The target is Blc, an outer membrane lipoprotein of the bacterial lipocalin family, here from Paraburkholderia.

Target sequence: MELDQYLGRWYELARYDNRFERGCEGVTAEYSRRDDGYIGVKNTCRVGSPDGAARESLGRAKVVPDSGGAKLKVSFWGPFFVGDYWVLDHADDYSWSIVGEPSGRFLWILTRVARPSDSLTETLYKRVAALGYDTSLLRRTAQPG

The starting binder is a 63-residue minibinder in which a long, acidic loop joins two helices: NYEELLEEIKGDFWEFARFAQENGGGDIDDDDDDDDLDEEEYEEQAKKFLEMYRKFLKWLKSQ

Structure prediction before any mutation:
């Protein structure tokens, strides 16, 4: 995985629902290079609708050595890079990404455009299933049009 | 014991991280230099981190 091509804005197409994203729509993640060498992380939730009030969460990430650039460690507090972020699959052109972590409780499908085609959505659900994940647990995230 | 607790936090990390930031922890937009903490400063930060995790677990039980 080429990290520089992974940076920028991602829209959440679907997720395994979780307590902290419950009620979130219009979800985005933005990744950037920081001056200190870490990856900057900005997650945004739109409460109740894709046009709802924004809630942001700021963090930092670093690449796990010898992971082919596909595993990151994430911190939202000080030096505690405890969060696992695993790019399980991605498009060759970096137009979509499937992200998970070791426990299997969290899964995200990310796309560069807010509302991808039905055909791409179907393809991504099939890829999630091929990775061994239960697609019936995926919740679609509403995005602005 | 600290390492065992970190393993437990990994499964809750994403929900805990959001909770911590909404409850006064986890300020990343500062220019502070967390990488240069001495052993005492690191242990003080770790104590605050774990105290927040205990608050998170208590909040979960109240849901």
């Amino acid at each position: 995985m080429e990290l520089d091509q992974y940076l920028g804005r991602w829209y959440e197409l679907a997720r395994y629902d979780n307590r902290f994203e419950r009620g979130c729509e219009g979800v985005t993640a933005e990744y950037s290079r920081r001056d200190d060498g870490y990856i900057g992380v900005k997650n945004t939730c739109r409460v109740g609708s894709p046009d709802g009030a924004a809630r942001e969460s700021l963090g930092r990430a670093k690449v796990v050595p010898d992971s082919g650039g596909a595993k990151l460690k994430v911190s939202f507090w000080g030096p505690f890079f405890v969060g696992d972020y695993w790019v399980l699959d991605h498009a060759d052109d970096y137009s979509w990404s499937i992200v998970g972590e070791p426990s299997g409780r969290f899964l995200w499908i990310l796309t560069r455009v807010a509302r991808p085609s039905d055909s791409l959505t179907e393809t991504l659900y099939k890829r999630v299933a091929a990775l061994g994940y239960d697609t019936s647990l995926l919740r679609r995230t509403a995005q602005p049009g | 014991n600290y390492e065992e607790l970190l393993e437990e936090i990994k499964g809750d990390f994403w929900e805990f991280a959001r909770f911590a930031q909404e409850n006064g922890g986890g300020d990343i937009d500062d220019d502070d230099d967390d990488d240069d903490l001495d052993e005492e400063e690191y242990e003080e930060q770790a104590k605050k981190f774990l105290e927040m995790y205990r608050k998170f677990l208590k909040w979960l039980k109240s849901q």

The site spans several strands of the target and the loops between them. It presents aromatic side chains, including Phe20, Phe76, Trp77, Phe80 and Phe106, among basic ones such as Arg19, Arg55, Arg60 and Arg105. Every structure and binding outcome described here comes from computation rather than experiment. Each variant is compared with its parent, the best design up to that point.

The variant with D34V and F49M is predicted to perform better than the parent. In the loop, Val34 gives up the aspartate's salt bridge to target Arg60, keeps its contact with target Gly78 and Pro79, and reaches Tyr38. In the second helix, Met49 lies against target Trp77 and Phe80, as the phenylalanine did. A nonpolar residue may suit the patch around Pro79, although neither change is tested alone. Both are carried forward.

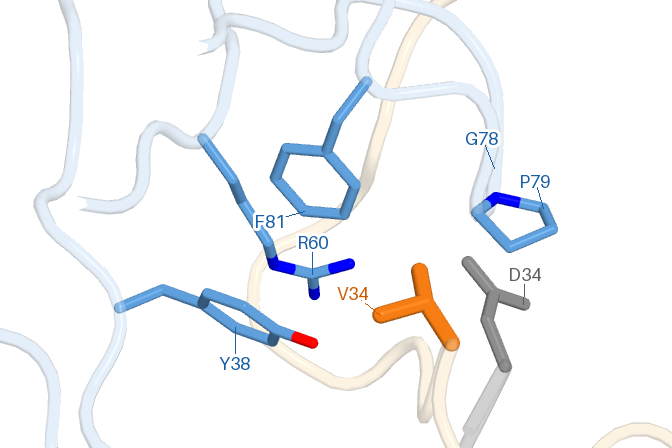
D34V near target Tyr38, Arg60, Gly78 and Pro79, with the old side chain in gray, the new one in orange and target residues in blue. Each close-up shows one of several predicted models, with close polar atoms joined by dashes; only those that persist from model to model count as bonds in the text.

For D35T with A46D, predicted binding is far lower, and no reliable pose emerges. In the parent, loop residue Asp35 hydrogen-bonds to target Tyr38, and Ala46 of the second helix touches target Phe80. Placing a carboxylate against that ring is a plausible cause.

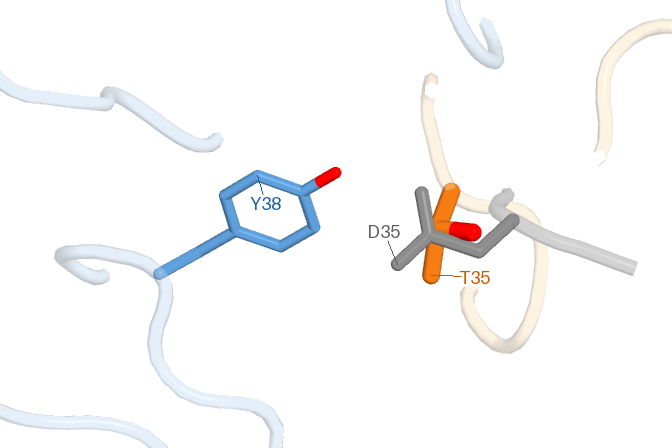
D35T beside target Tyr38, with the variant laid onto the parent's pose.

The D35M variant is expected to bind about as strongly as the parent, which is retained. Methionine loses the hydrogen bond to target Tyr38 but spreads across Tyr38, Arg60, Gly78, Pro79 and Phe81. Binder Val34 meanwhile loses Tyr38 and Pro79, so the neighbours may simply be trading the same surface.

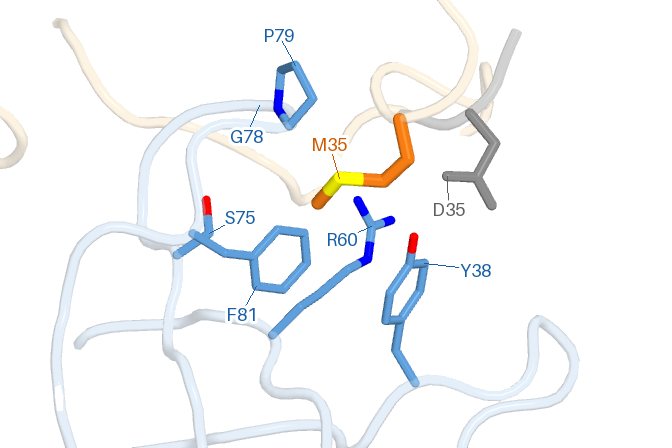
D35M among target Tyr38, Arg60, Gly78, Pro79 and Phe81.

Changing R18I and V34N together brings a predicted decline, with no dependable pose. Arg18, in the first helix, had rested against target Phe20, and Val34 against target Tyr38, Gly78 and Pro79. Returning a polar group to position 34 may be unfavorable, but the isoleucine could equally be responsible.

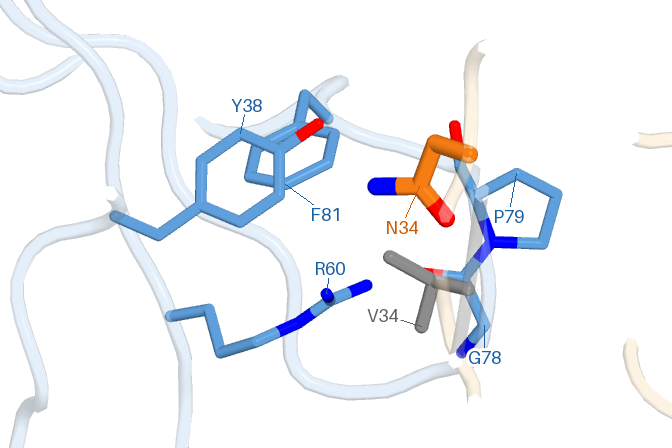
V34N near target Tyr38, Gly78, Pro79 and Phe81.

The variant combining I28N, Y42E and A46N performs far worse in the model and cannot be placed with confidence. The parent's loop residue Ile28 contacts target Arg60 and the stretch from Ser75 to Gly78, while its Tyr42 and Ala46 cover target Phe80. Making all these positions polar probably removes too much hydrophobic contact at once.

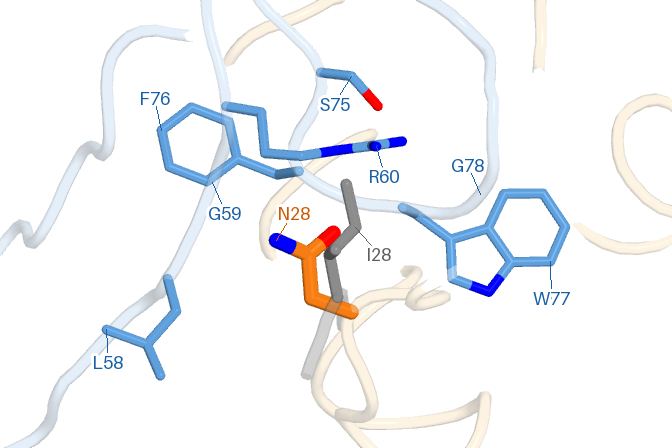
I28N beside target Arg60, Ser75, Phe76 and Trp77.

For L6I, computed binding is steady. The isoleucine, early in the first helix, keeps the leucine's contact with target Val82 and loses that with Phe80, apparently at little cost.

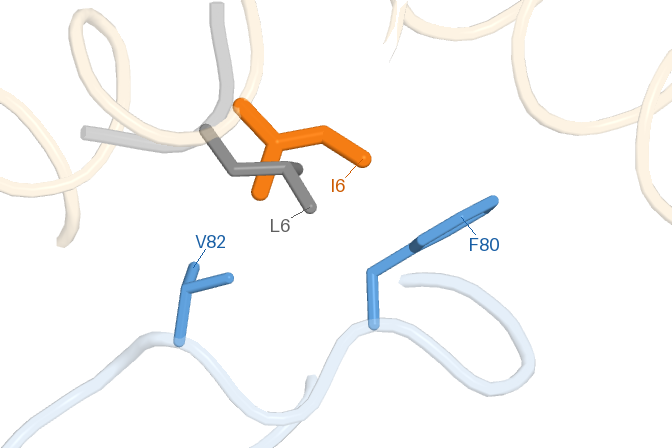
L6I next to target Phe80 and Val82.

The I28A variant is likewise predicted to match the parent. Alanine abandons the isoleucine's contacts and only grazes target Leu58. However, binder Asp27 now forms a salt bridge with target Arg60 and meets Phe76 and Trp77, which suggests that the loop compensates by rearranging.

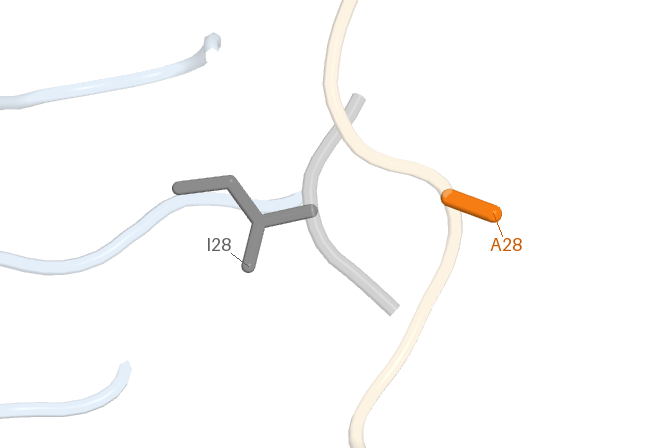
I28A with the parent laid onto the new pose, where no target residue is close enough to be drawn.

D12N produces essentially no change in modelled binding. This first-helix position loses its salt bridge to target Arg105, while binder Gln21 gains a hydrogen bond to the backbone of target Phe76. The charge pair appears dispensable.

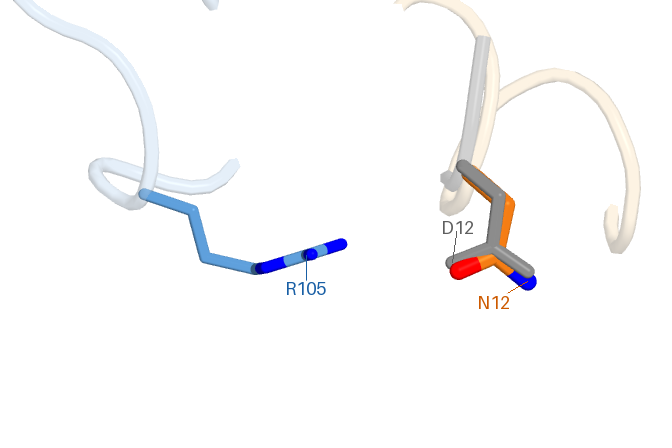
D12N beside target Arg105.

With F13I, I28M and Q45N, the variant is predicted to perform worse than the parent, and its pose shifts. Phe13 of the first helix had contacted target Val74, Phe76, Val82 and Gly83, whereas isoleucine reaches only Val82. Met28 retains only target Trp77 and Gly78, and Asn45, in the second helix, loses the glutamine's hydrogen bond to Trp77. Any of these losses could contribute.

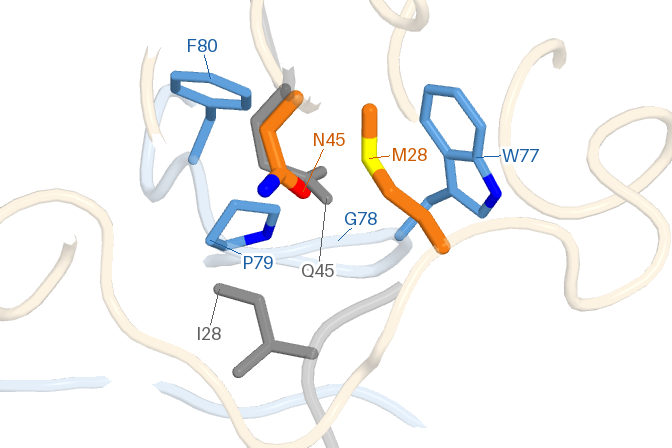
I28M and Q45N near target Trp77, Gly78, Pro79 and Phe80, with the parent laid onto the new pose.

For E15P with A46V, expected binding is lower. Glu15 had made both a salt bridge and a backbone-directed hydrogen bond to target Arg19. Proline makes neither, loses contact with target Phe20 and tends to distort a helix. Since Val46 still touches target Phe80, the proline is the likelier cause.

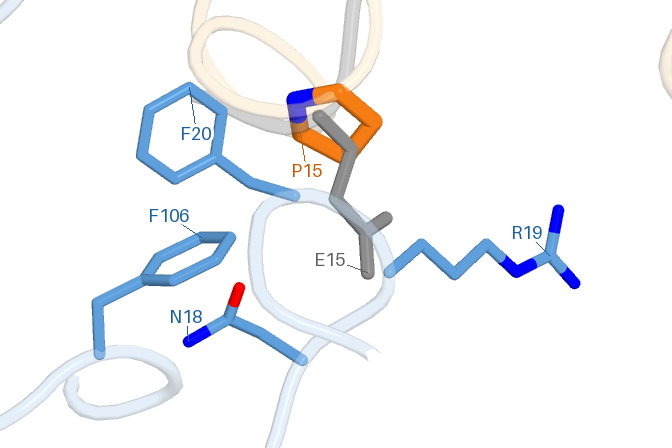
E15P among target Asn18, Arg19, Phe20 and Phe106.

The variant carrying F13L, I28P and D35E is predicted to bind less strongly than the parent and has no trustworthy pose. It removes the ring that meets target Phe76 and Val82, constrains the loop beside target Trp77, and lengthens the acid that bonds to target Tyr38. These effects cannot be separated.

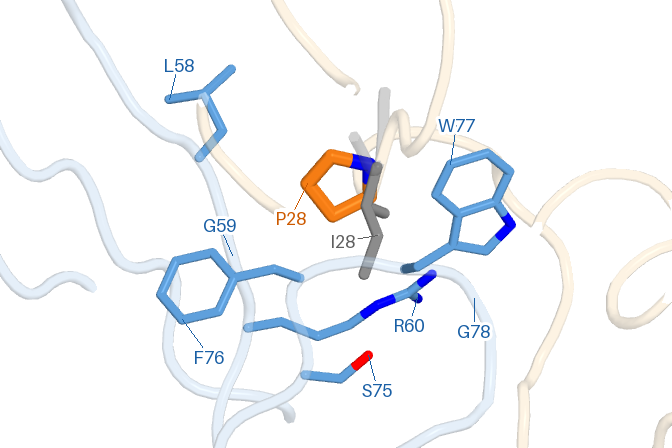
I28P near target Leu58, Arg60, Phe76 and Trp77.

R18M and D27N together leave predicted binding about the same. Met18 lies against target Phe20 as the arginine did, and position 27 remains in marginal contact with target Phe76. Neither charge seems necessary.

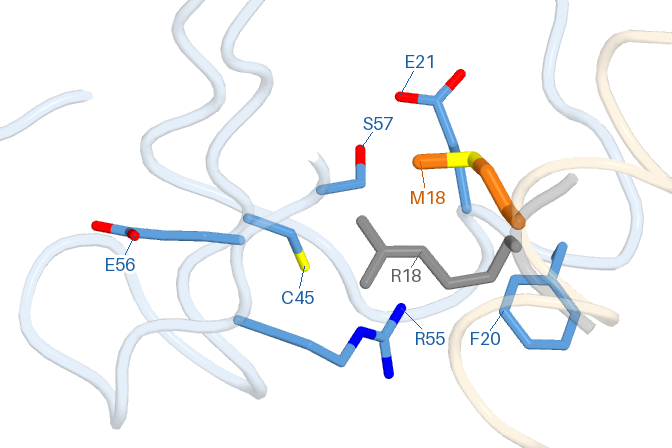
R18M near target Phe20, Cys45 and Arg55.

The G11Y variant performs on par with the parent in the model. This first-helix position hydrogen-bonds to target Arg105 through its backbone, an interaction that tyrosine preserves. The added contact between the ring and Arg105 brings no evident benefit.

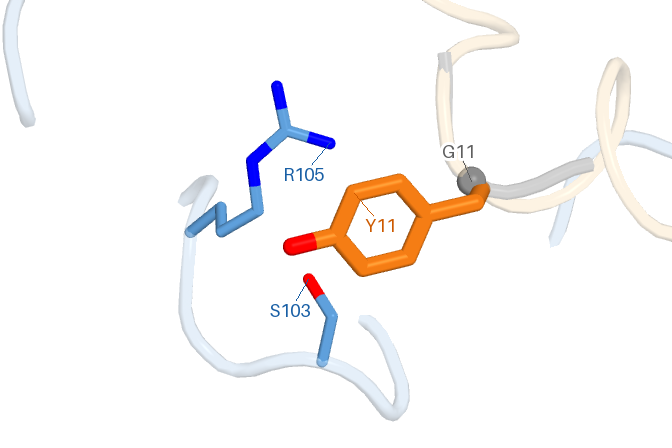
G11Y beside target Ser103 and Arg105.

For A46W, computed binding is again steady. Tryptophan touches target Phe80 as alanine did, and binder Lys48 gains contact with target Trp77. Position 46 therefore tolerates bulk, which hints that polarity mattered more than size in the earlier aspartate and asparagine variants.

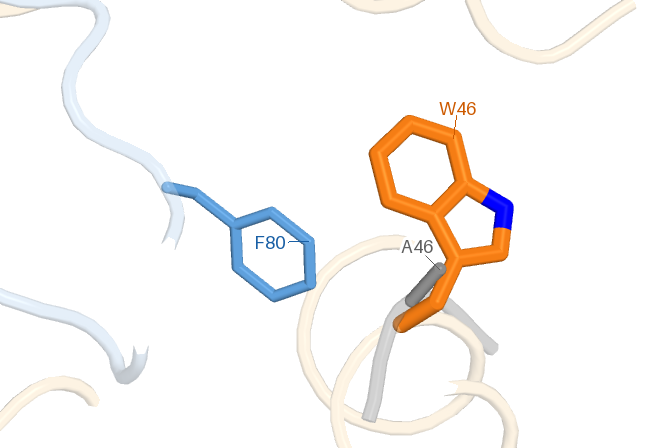
A46W against target Phe80.

The variant with E22F, D27S and F56Y is predicted to bind far more strongly than the parent. At the end of the first helix, Phe22 exchanges a salt bridge with target Arg55 for a hydrophobic patch formed by target Phe20, Cys24, Cys45 and Val47. Ser27 hydrogen-bonds to the backbone of target Leu58 and pairs main chain to main chain with Phe76, which the aspartate scarcely reached. Tyr56, in the second helix, makes slight new contact with target Arg19. Added nonpolar burial and a better anchored loop could both explain the gain, and all three changes enter the new parent.

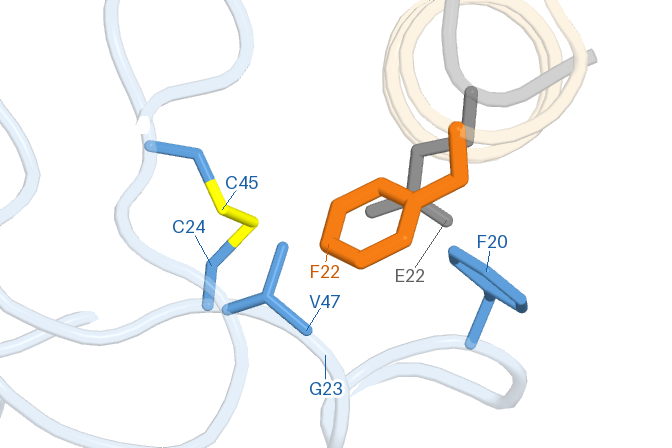
E22F among target Phe20, Cys24, Cys45 and Val47, with the previous parent laid onto the new pose.

I28V brings a large decline in predicted binding. In this parent, the backbone of Ile28 hydrogen-bonds to target Leu58 and Arg60. Valine still touches target Arg60, Phe76 and Trp77, but those bonds and the Ser75 contact disappear. Alanine was tolerated in the earlier parent, so the sensitivity may belong to the newly anchored loop, perhaps now less able to compensate.

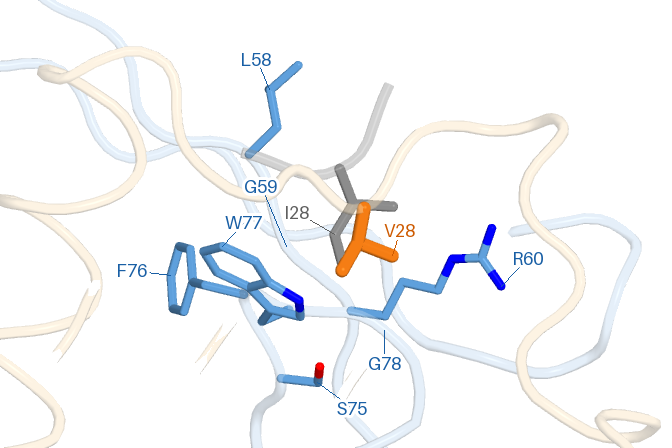
I28V near target Leu58, Arg60, Ser75, Phe76 and Trp77.

The loop variant with G26A, I28P and D30L performs far worse than the parent in the model. The backbone hydrogen bond at position 26 moves from target Ser57 to Trp77, and Leu30 loses the aspartate's salt bridge to target Arg34. Pro28, which has no amide hydrogen to donate, loses the bonds to target Leu58 and Arg60 and only brushes Phe76 and Trp77. Disrupted backbone pairing is again a likely factor.

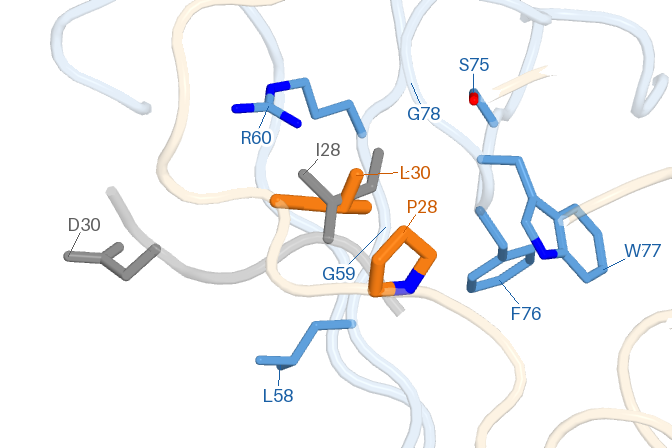
I28P and D30L, shown with target Leu58, Arg60, Phe76 and Trp77 and with the parent laid onto the new pose.

For F13L with W14A, predicted binding is far lower and the pose moves. Trp14 had sat among target Val74, Phe76, Tyr85, Phe106 and Trp108 and hydrogen-bonded to the backbone of Asp84. Alanine keeps none of this, and Leu13 retains only target Val82. Together the changes presumably empty the first helix's main hydrophobic anchor.

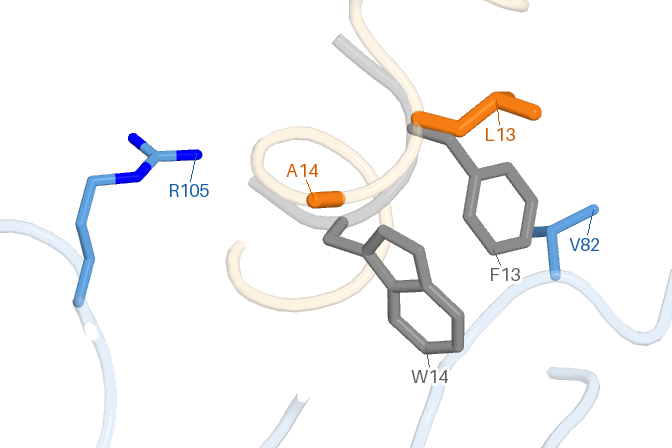
W14A and F13L near target Val82 and Arg105, with the parent laid onto the new pose.

The K10R variant is predicted to bind more strongly than the parent, and the change is kept. Both side chains form a salt bridge from the first helix to target Asp84. Arginine also contacts target Val82 and no longer sits close to the like charge of target Lys73, which may account for the gain.

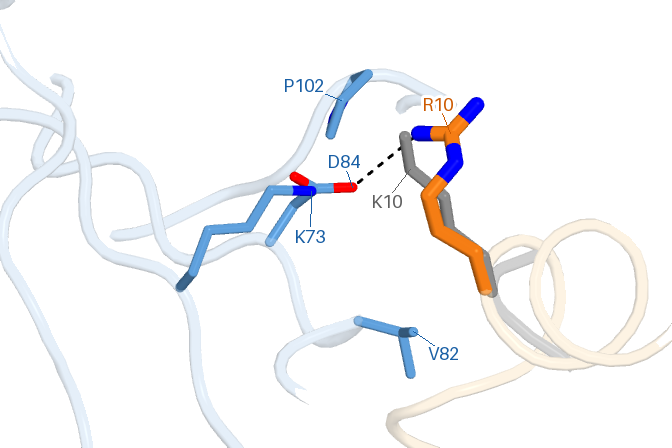
K10R near target Lys73, Val82 and Asp84.

This variant is the best overall, with a confidently modelled interface and far better predicted binding than the starting design. It carries K10R, E22F, D27S, D34V, F49M and F56Y.

Final sequence: NYEELLEEIRGDFWEFARFAQFNGGGSIDDDDDVDDLDEEEYEEQAKKMLEMYRKYLKWLKSQ

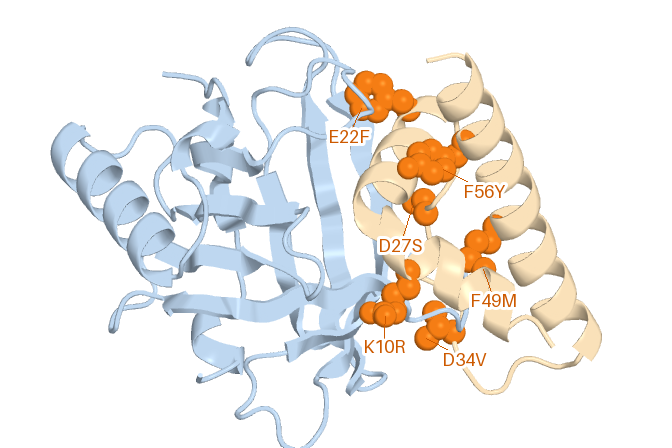
The final complex, with the target in pale blue, the binder in pale orange and the side chains that differ from the start as orange spheres.

The predictions favor a binder that covers the target's hydrophobic patches with large rings: Phe13 and Trp14 around target Phe76, and Phe22 between target Phe20 and Val47. They also favor Arg10 facing target Asp84 and Glu15 facing target Arg19. In the loop, Ser27 and Ile28 are preferred together, bonding to the backbone of target Leu58 and Phe76. Nonpolar surface at binder positions 34, 42, 46 and 49 suits the target segment from Trp77 to Phe80. Of these preferences, only Arg10 and Ile28 rest on single changes, and the others are inferred from combinations.

Binder positions 6, 11, 12, 18 and 35 each accept at least one substitution without predicted benefit or cost. The models argue against shrinking the aromatic pair at 13 and 14, shortening Ile28 once the loop is anchored, introducing proline at 15 or 28, and placing polar or acidic side chains against target Phe80.